# Reading mutations in a nanobody against an HTH cro/C1-type transcriptional regulator

The target is an HTH cro/C1-type transcriptional regulator: MNDENTKRIFSKNLNYYLSLNNKQQNEVAKDIGENPSTLNMWCKGNSMPGLGKVQKLADYFKIGKSDLLDEKLDSDATVDASILANVELMDFIKMYNSLPVDDKSAIRQIVISLHEKNKAEPN

The starting nanobody, numbered sequentially along its chain: DVQLQESGGGLVQAGGSLRLSCAASGSIFLFNLMGWWRQAPGKEREFVARIILLVRRGLADSVKGRFTISIDSAENTLALQMNRLKPEDTAVYYCFARGRSDYWGQGTQVTVSS

Co-folded model of the target and the binder:
Amino acid sequence: MNDENTKRIFSKNLNYYLSLNNKQQNEVAKDIGENPSTLNMWCKGNSMPGLGKVQKLADYFKIGKSDLLDEKLDSDATVDASILANVELMDFIKMYNSLPVDDKSAIRQIVISLHEKNKAEPN
Amino acid sequence: DVQLQESGGGLVQAGGSLRLSCAASGSIFLFNLMGWWRQAPGKEREFVARIILLVRRGLADSVKGRFTISIDSAENTLALQMNRLKPEDTAVYYCFARGRSDYWGQGTQVTVSS
Repeated sequence: MNDENTKRIFSKNLNYYLSLNNKQQNEVAKDIGENPSTLNMWCKGNSMPGLGKVQKLADYFKIGKSDLLDEKLDSDATVDASILANVELMDFIKMYNSLPVDDKSAIRQIVISLHEKNKAEPN
Repeated sequence: DVQLQESGGGLVQAGGSLRLSCAASGSIFLFNLMGWWRQAPGKEREFVARIILLVRRGLADSVKGRFTISIDSAENTLALQMNRLKPEDTAVYYCFARGRSDYWGQGTQVTVSS
């Protein structure tokens, strides 16, 4: 019987990596050859996969098993701790996250374009 | 599309250091995850290190304390600093990046002699 805390940690981490990879539960289930209802139970924290399935998920998300099993992940799933330590970046992230999808896309394109320009013209 | 090119591999004595670099032909800002994987002869490709959103580092247990993963956004490169190398670290090291698509480099050989 898995520890309730262990299931909670795994569930939190699994949902984070689904979001990071922009994947739906049914997509991941299909891609790893797993029953969608079983994966849903993992995401809800109602059950734990065996270690072989944990490795399969780690390989799928291109991470280590500890990324799924350890509570060391930042408790704020949307912001890395090092970004949280920078007040200016925190303000930018909050404003960016409040934007509609189309406006987010426009901002991303502007940032990419300026970054590429500054690489080519370092001075 | 995006191409990843590794460099910095080679032969080194046990206890030595190497720094691998991975140059990306496209903007690394489009990737949510970049990392290093390795494949030793007769073994499957295995996770070494990854960086999430260009800032959040993670390492395999077998390399924690010895390897460091980093991004140079100005040079548009991913790096792996490998210290206190062991013969068990001998492998082909592959750069990996994931955004809308997955990209792998061609690999660079690291050989650690005892």

All structures and binding effects here are predictions, and none is a measurement.

## F29M and V55N

The binder's F29, in CDR1, rests on target I112 and H115, while V55, in CDR2, meets target I83. Does F29M with V55N sacrifice binding strength?

No, predicted strength improves, and this becomes the parent, the design carried forward. The pose shifts: M29 lies against target K94 and M95, its backbone hydrogen-bonding to K94, and N55 meets target N97. Binder N32 and L53 also reach K94. The gain probably reflects this new seating along a target helix, though neither mutation can claim it alone.

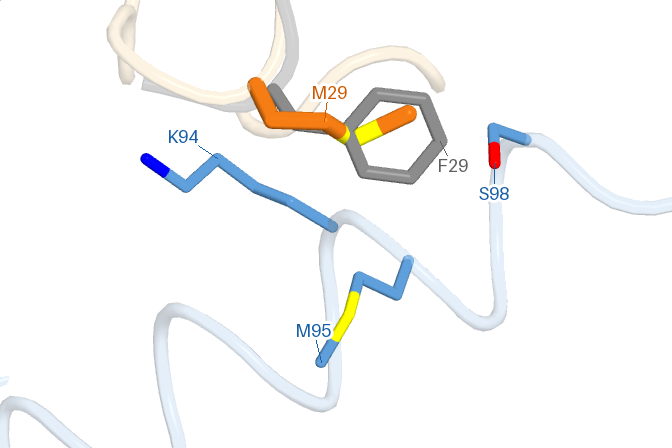
F29M near target K94, M95 and S98, with the old binder overlaid on the new pose: old side chain gray, new orange, target residues blue. The close-ups each come from a single predicted structure, whose polar contacts are dashed; some don't hold up in repeat predictions, and the text doesn't count them.

## L30V, R56Y and L59F

Binder L30 and L59 only graze target K94 and S66. R56, in CDR2, hydrogen-bonds to target Y16 and the A77 backbone but sits near the positive K72. Do you think L30V, R56Y and L59F push affinity up or down?

Up, in the prediction, making this the new parent. V30 and F59 remain peripheral, while Y56 lies across target loop residues A77, T78 and V79. Trading charge repulsion for ring packing is a plausible reason, although three residues change together.

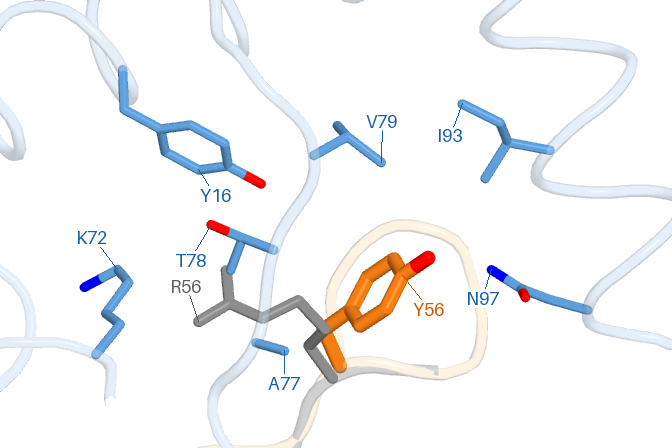
R56Y with target Y16, K72, A77, T78 and V79.

## L53D and L54Y

In CDR2, L53 nestles against target L20, I93 and K94, its backbone hydrogen-bonding to N97. L54 leans on target K94. Would L53D with L54Y disrupt binding?

Yes, predicted binding is severely disrupted, so the parent stays. No reliable pose emerges. Aspartate probably suits the largely nonpolar patch poorly, and the tyrosine may contribute.

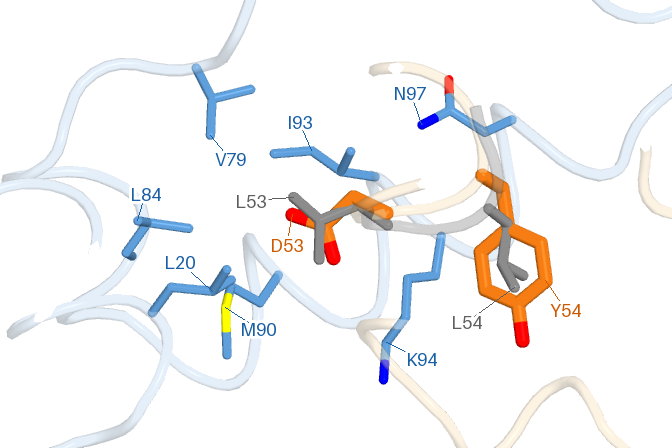
L53D and L54Y overlaid on the parent's pose, near target L20, I93 and K94.

## F31L, N55F and R57Y

Binder F31 brushes target K94, N55 meets target N97, and R57 skims target D76. Can you judge whether F31L, N55F and R57Y damage binding?

They do; modelled binding suffers badly. The pose moves, bringing F55 to target I93 and Y57 to T78 and V79, while L31 finds no lasting partner. Binder M29 loses K94 and M95, which the new aromatic contacts apparently cannot repay.

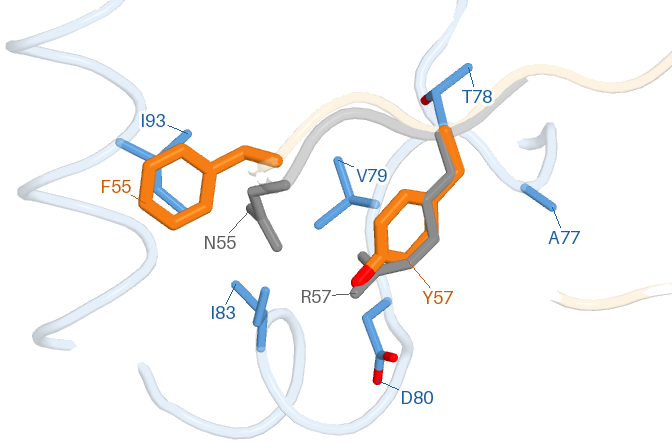
N55F and R57Y near target T78, V79 and I93, with the old binder overlaid on the new pose.

## L54Q, N55Y and R98V

Binder L54 and N55 touch target K94 and N97. R98, in CDR3, hydrogen-bonds to target N21 and the Y60 backbone, despite the nearby positive K62. What verdict would you give L54Q, N55Y and R98V?

Strongly unfavourable; predicted binding falls, with no trustworthy pose. Valine cannot make arginine's side-chain hydrogen bonds, one possible cause among three mutations.

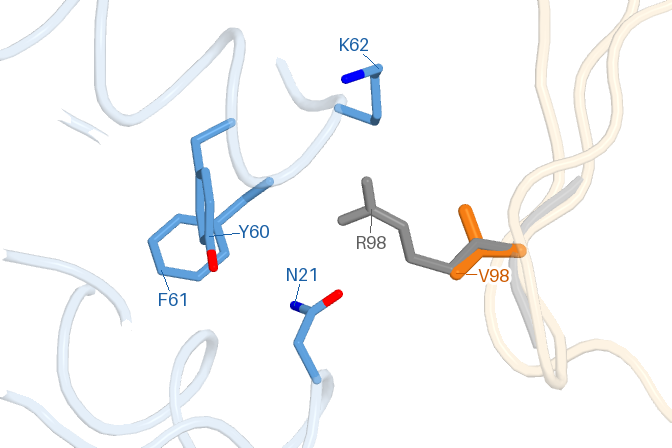
R98V overlaid on the parent's pose, beside target N21, Y60 and K62.

## M29F, Y56R and R98N

Binder M29 lies on target K94 and M95, Y56 covers the target's A77–V79 loop, and R98 bonds to target N21 and Y60. With M29F, Y56R and R98N, is the binder better, worse or equivalent?

Much worse, by prediction. F29 keeps methionine's contacts and adds target S98, but R56 leaves the loop patch for D76 and the like-charged K72, and N98 scarcely reaches N21. Positions 56 and 98 are therefore the likelier causes.

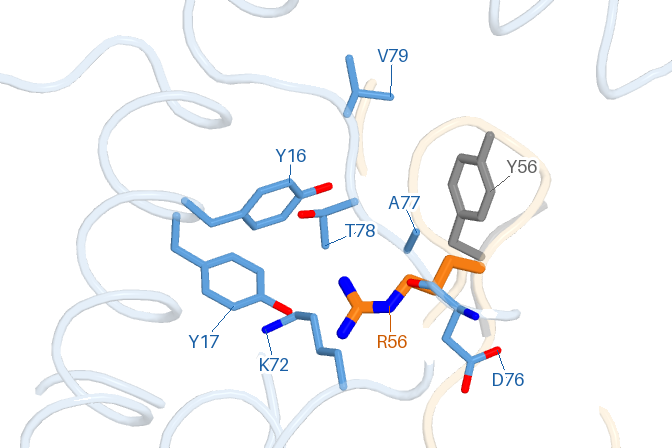
Y56R with target K72, D76, A77, T78 and V79.

## L54N, Y56L and R98L

Binder L54 leans on target K94, Y56 on the target loop, and R98 bonds to target N21 and Y60. Do L54N, Y56L and R98L cost binding strength?

Yes, predicted strength drops sharply, and no dependable pose is found. Leucine offers neither a broad ring at 56 nor side-chain hydrogen bonds at 98, so several supports may fail together.

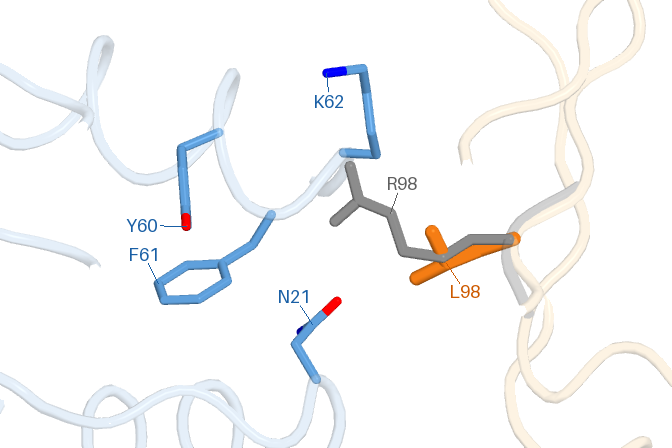
R98L overlaid on the parent's pose, beside target N21, Y60 and K62.

## V30F and L54H

Binder V30 grazes target K94, and L54 rests against it. Which way would you expect V30F with L54H to move affinity?

Down, in the model, so the parent remains. F30 and H54 touch K94 much as their predecessors do, and binder R50 and L53 even gain packing. The contacts do not explain the decline.

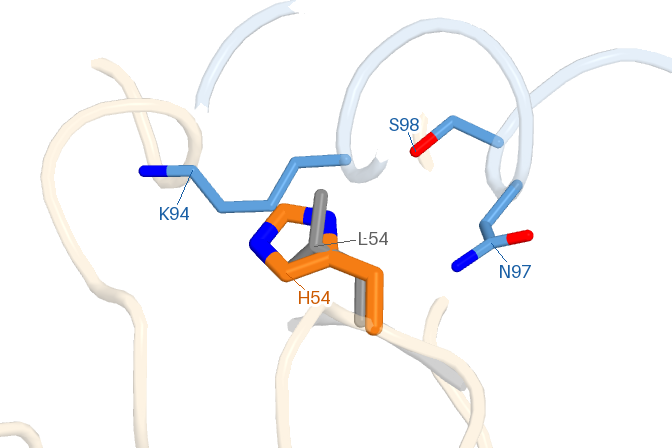
L54H beside target K94, N97 and S98.

## L33I, L53N and N55H

Binder L33, in CDR1, presses on target K62, L53 fills the target's L20/I93/K94 patch, and N55 meets target N97. Would L33I, L53N and N55H disturb binding?

Yes, greatly, according to the prediction. The binder repositions: I33 moves to target L20, N53 only brushes Y16 and L20, and H55 has no consistent contact. M29 leaves K94 and M95 for I112. A polar residue at 53 may help unseat the binder.

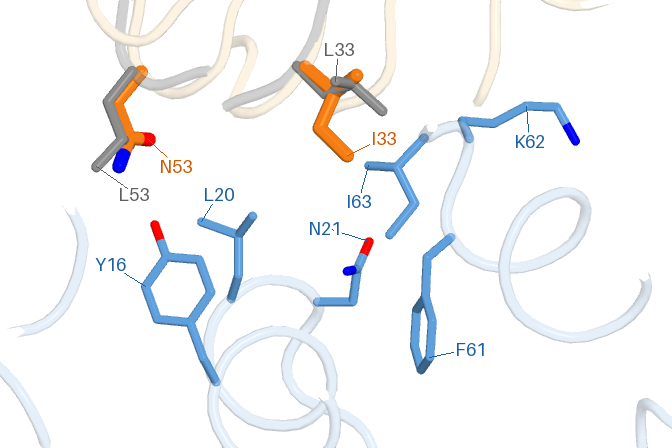
L53N and L33I near target Y16, L20 and K62, with the old binder overlaid on the new pose.

## V30E, R50H and R98N

Binder V30 skims target K94. R50, in CDR2, forms a salt bridge with target D67, and R98 bonds to target N21 and Y60. Are V30E, R50H and R98N harmful to binding?

They are; computed binding suffers heavily, without a credible pose. Histidine is shorter than arginine and mostly uncharged, so the salt bridge is probably lost along with R98's bonds.

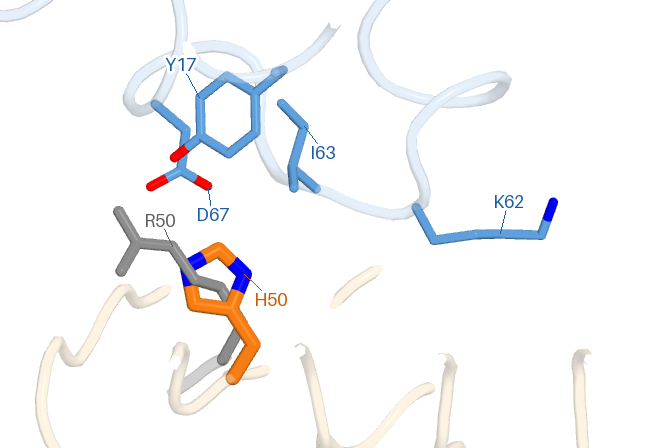
R50H with target Y17, K62, I63 and D67.

## L53M and R57Y

Binder L53 sits among target L20, I93 and K94, while R57 just reaches target D76. What is your verdict on L53M with R57Y?

Unfavourable; predicted binding goes down. M53 keeps I93, K94 and the backbone bond to N97, but exchanges L20 for M90. Y57 makes no lasting contact, and binder Y56 loses target T78. Either mutation could be loosening the fit.

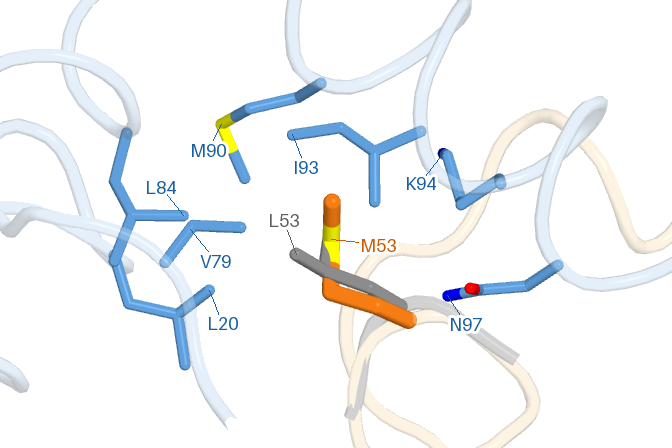
L53M among target L20, M90, I93, K94 and N97.

## N32Q, R57Y and F96T

Binder N32, in CDR1, touches target M90 and hydrogen-bonds to K94. R57 skims target D76, and F96, in CDR3, lies against target K62. Do N32Q, R57Y and F96T give a better, worse or equivalent binder?

A far worse one, the model says. Q32 touches L20 and M90 without the K94 bond, Y57 has no steady partner, and T96 hydrogen-bonds to K62. That new bond may be poor compensation for a ring against lysine's long hydrocarbon stem.

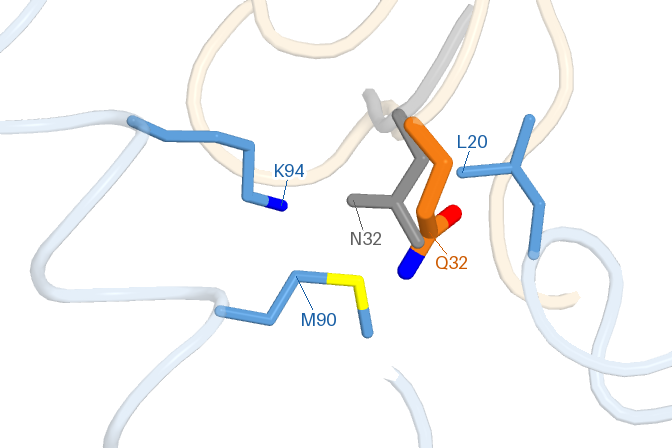
N32Q beside target L20, M90 and K94.

## N32W, R50L and F96W

Binder N32 bonds to target K94, R50 pairs with target D67, and F96 lies on target K62. Do N32W, R50L and F96W give up binding strength?

Yes, a great deal of predicted strength, and the pose becomes uncertain. Leucine cannot form the salt bridge, and two tryptophans may crowd the interface.

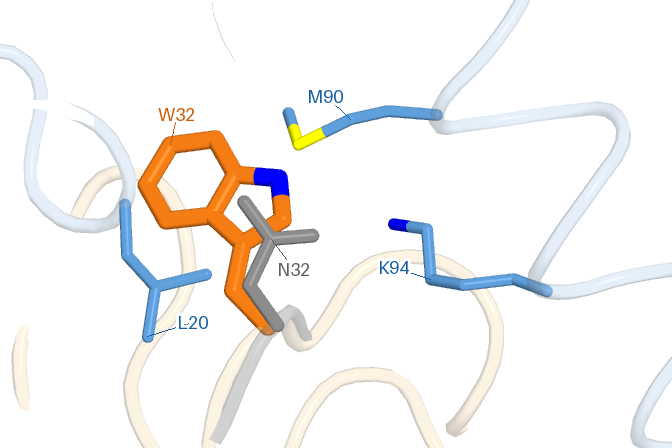
N32W overlaid on the parent's pose, beside target L20, M90 and K94.

## L33A, I52G and L53M

Binder L33 touches target K62, I52 in CDR2 covers target Y17 and L20, and L53 also meets L20. In your view, do L33A, I52G and L53M raise or lower affinity?

They lower predicted affinity steeply, leaving no reliable pose. L53M permits a pose when paired with R57Y, so the nonpolar bulk removed at 33 and 52 is the stronger suspect.

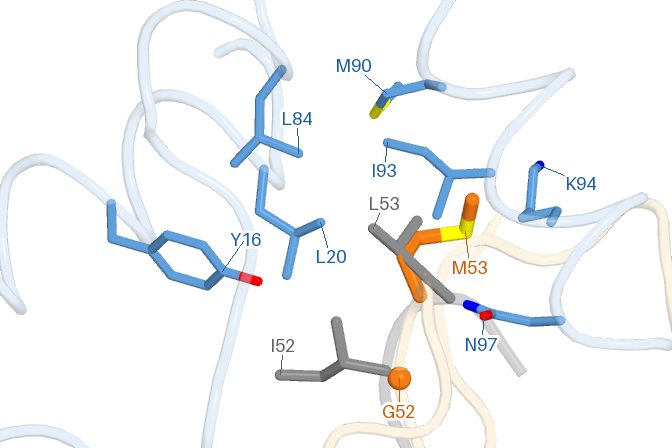
L53M and I52G overlaid on the parent's pose, near target L20, I93 and K94.

## F31L, N32S and L53G

Binder F31 brushes target K94, N32 bonds to it, and L53 fills the neighbouring patch. Would F31L, N32S and L53G upset binding?

Yes, modelled binding is badly disrupted. L31 gains a backbone bond to K94, but S32 and G53 merely graze target L84. Binder L33 and N55 also lose their partners. The smaller residues probably leave the patch underfilled.

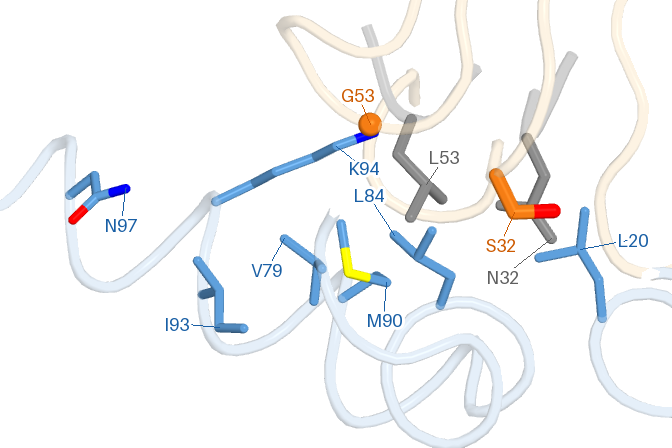
L53G and N32S near target L20, L84, M90, I93 and K94.

## L33F and Y56R

Binder L33 presses on target K62, and Y56 covers target A77, T78 and V79. Decide whether L33F with Y56R damages binding.

It does; predicted binding suffers greatly. F33 adds target I63. R56 hydrogen-bonds to target Y16 and the D76 backbone but again approaches K72, and binder M29 loses its packing on K94 and M95. The lost packing and charge repulsion seem to outweigh the extra bonds.

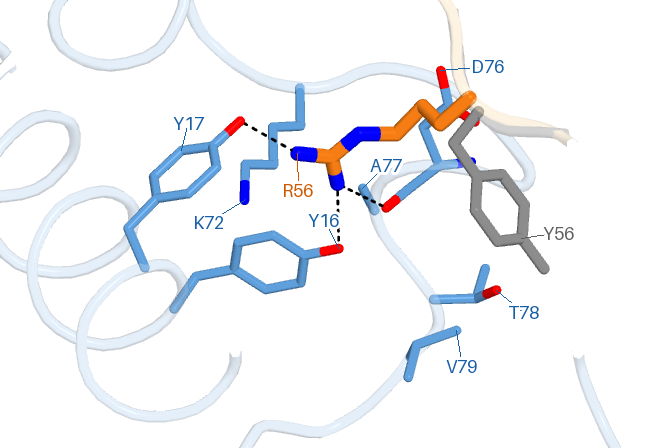
Y56R with target Y16, K72, D76, A77, T78 and V79.

## What this target wants from a binder

The best design overall carries F29M, L30V, V55N, R56Y and L59F. It is predicted to bind better than the start, with moderate confidence in its interface: DVQLQESGGGLVQAGGSLRLSCAASGSIMVFNLMGWWRQAPGKEREFVARIILLNYRGFADSVKGRFTISIDSAENTLALQMNRLKPEDTAVYYCFARGRSDYWGQGTQVTVSS

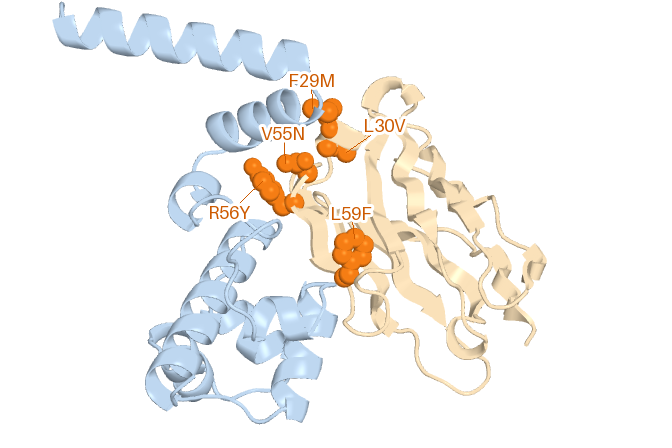
The final complex, with the target pale blue, the binder pale orange and the changed side chains as orange spheres.

Because mutations always come in groups, each preference is an inference. The predictions favor a binder seated on the target's K94 helix, with methionine or a similar nonpolar residue at 29, a compact hydrogen-bonding asparagine at 32, and L54 and N55 alongside. Branched nonpolar residues at binder 52 and 53 suit the patch formed by target Y17, L20 and I93, and tyrosine at 56 suits the A77–V79 loop.

They also favor keeping binder L33, W37, F96 and W104 around target K62, and F47 on target I63 and G64. Arginine suits binder 50 and 98, where it reaches target D67, and N21 and Y60, respectively.

The predictions disfavor polar residues at 53, glycine at 52 or 53, arginine at 56 near target K72, and replacing R50 or R98. Added rings at binder 54, 55 and 57 appear only in designs predicted to bind less well.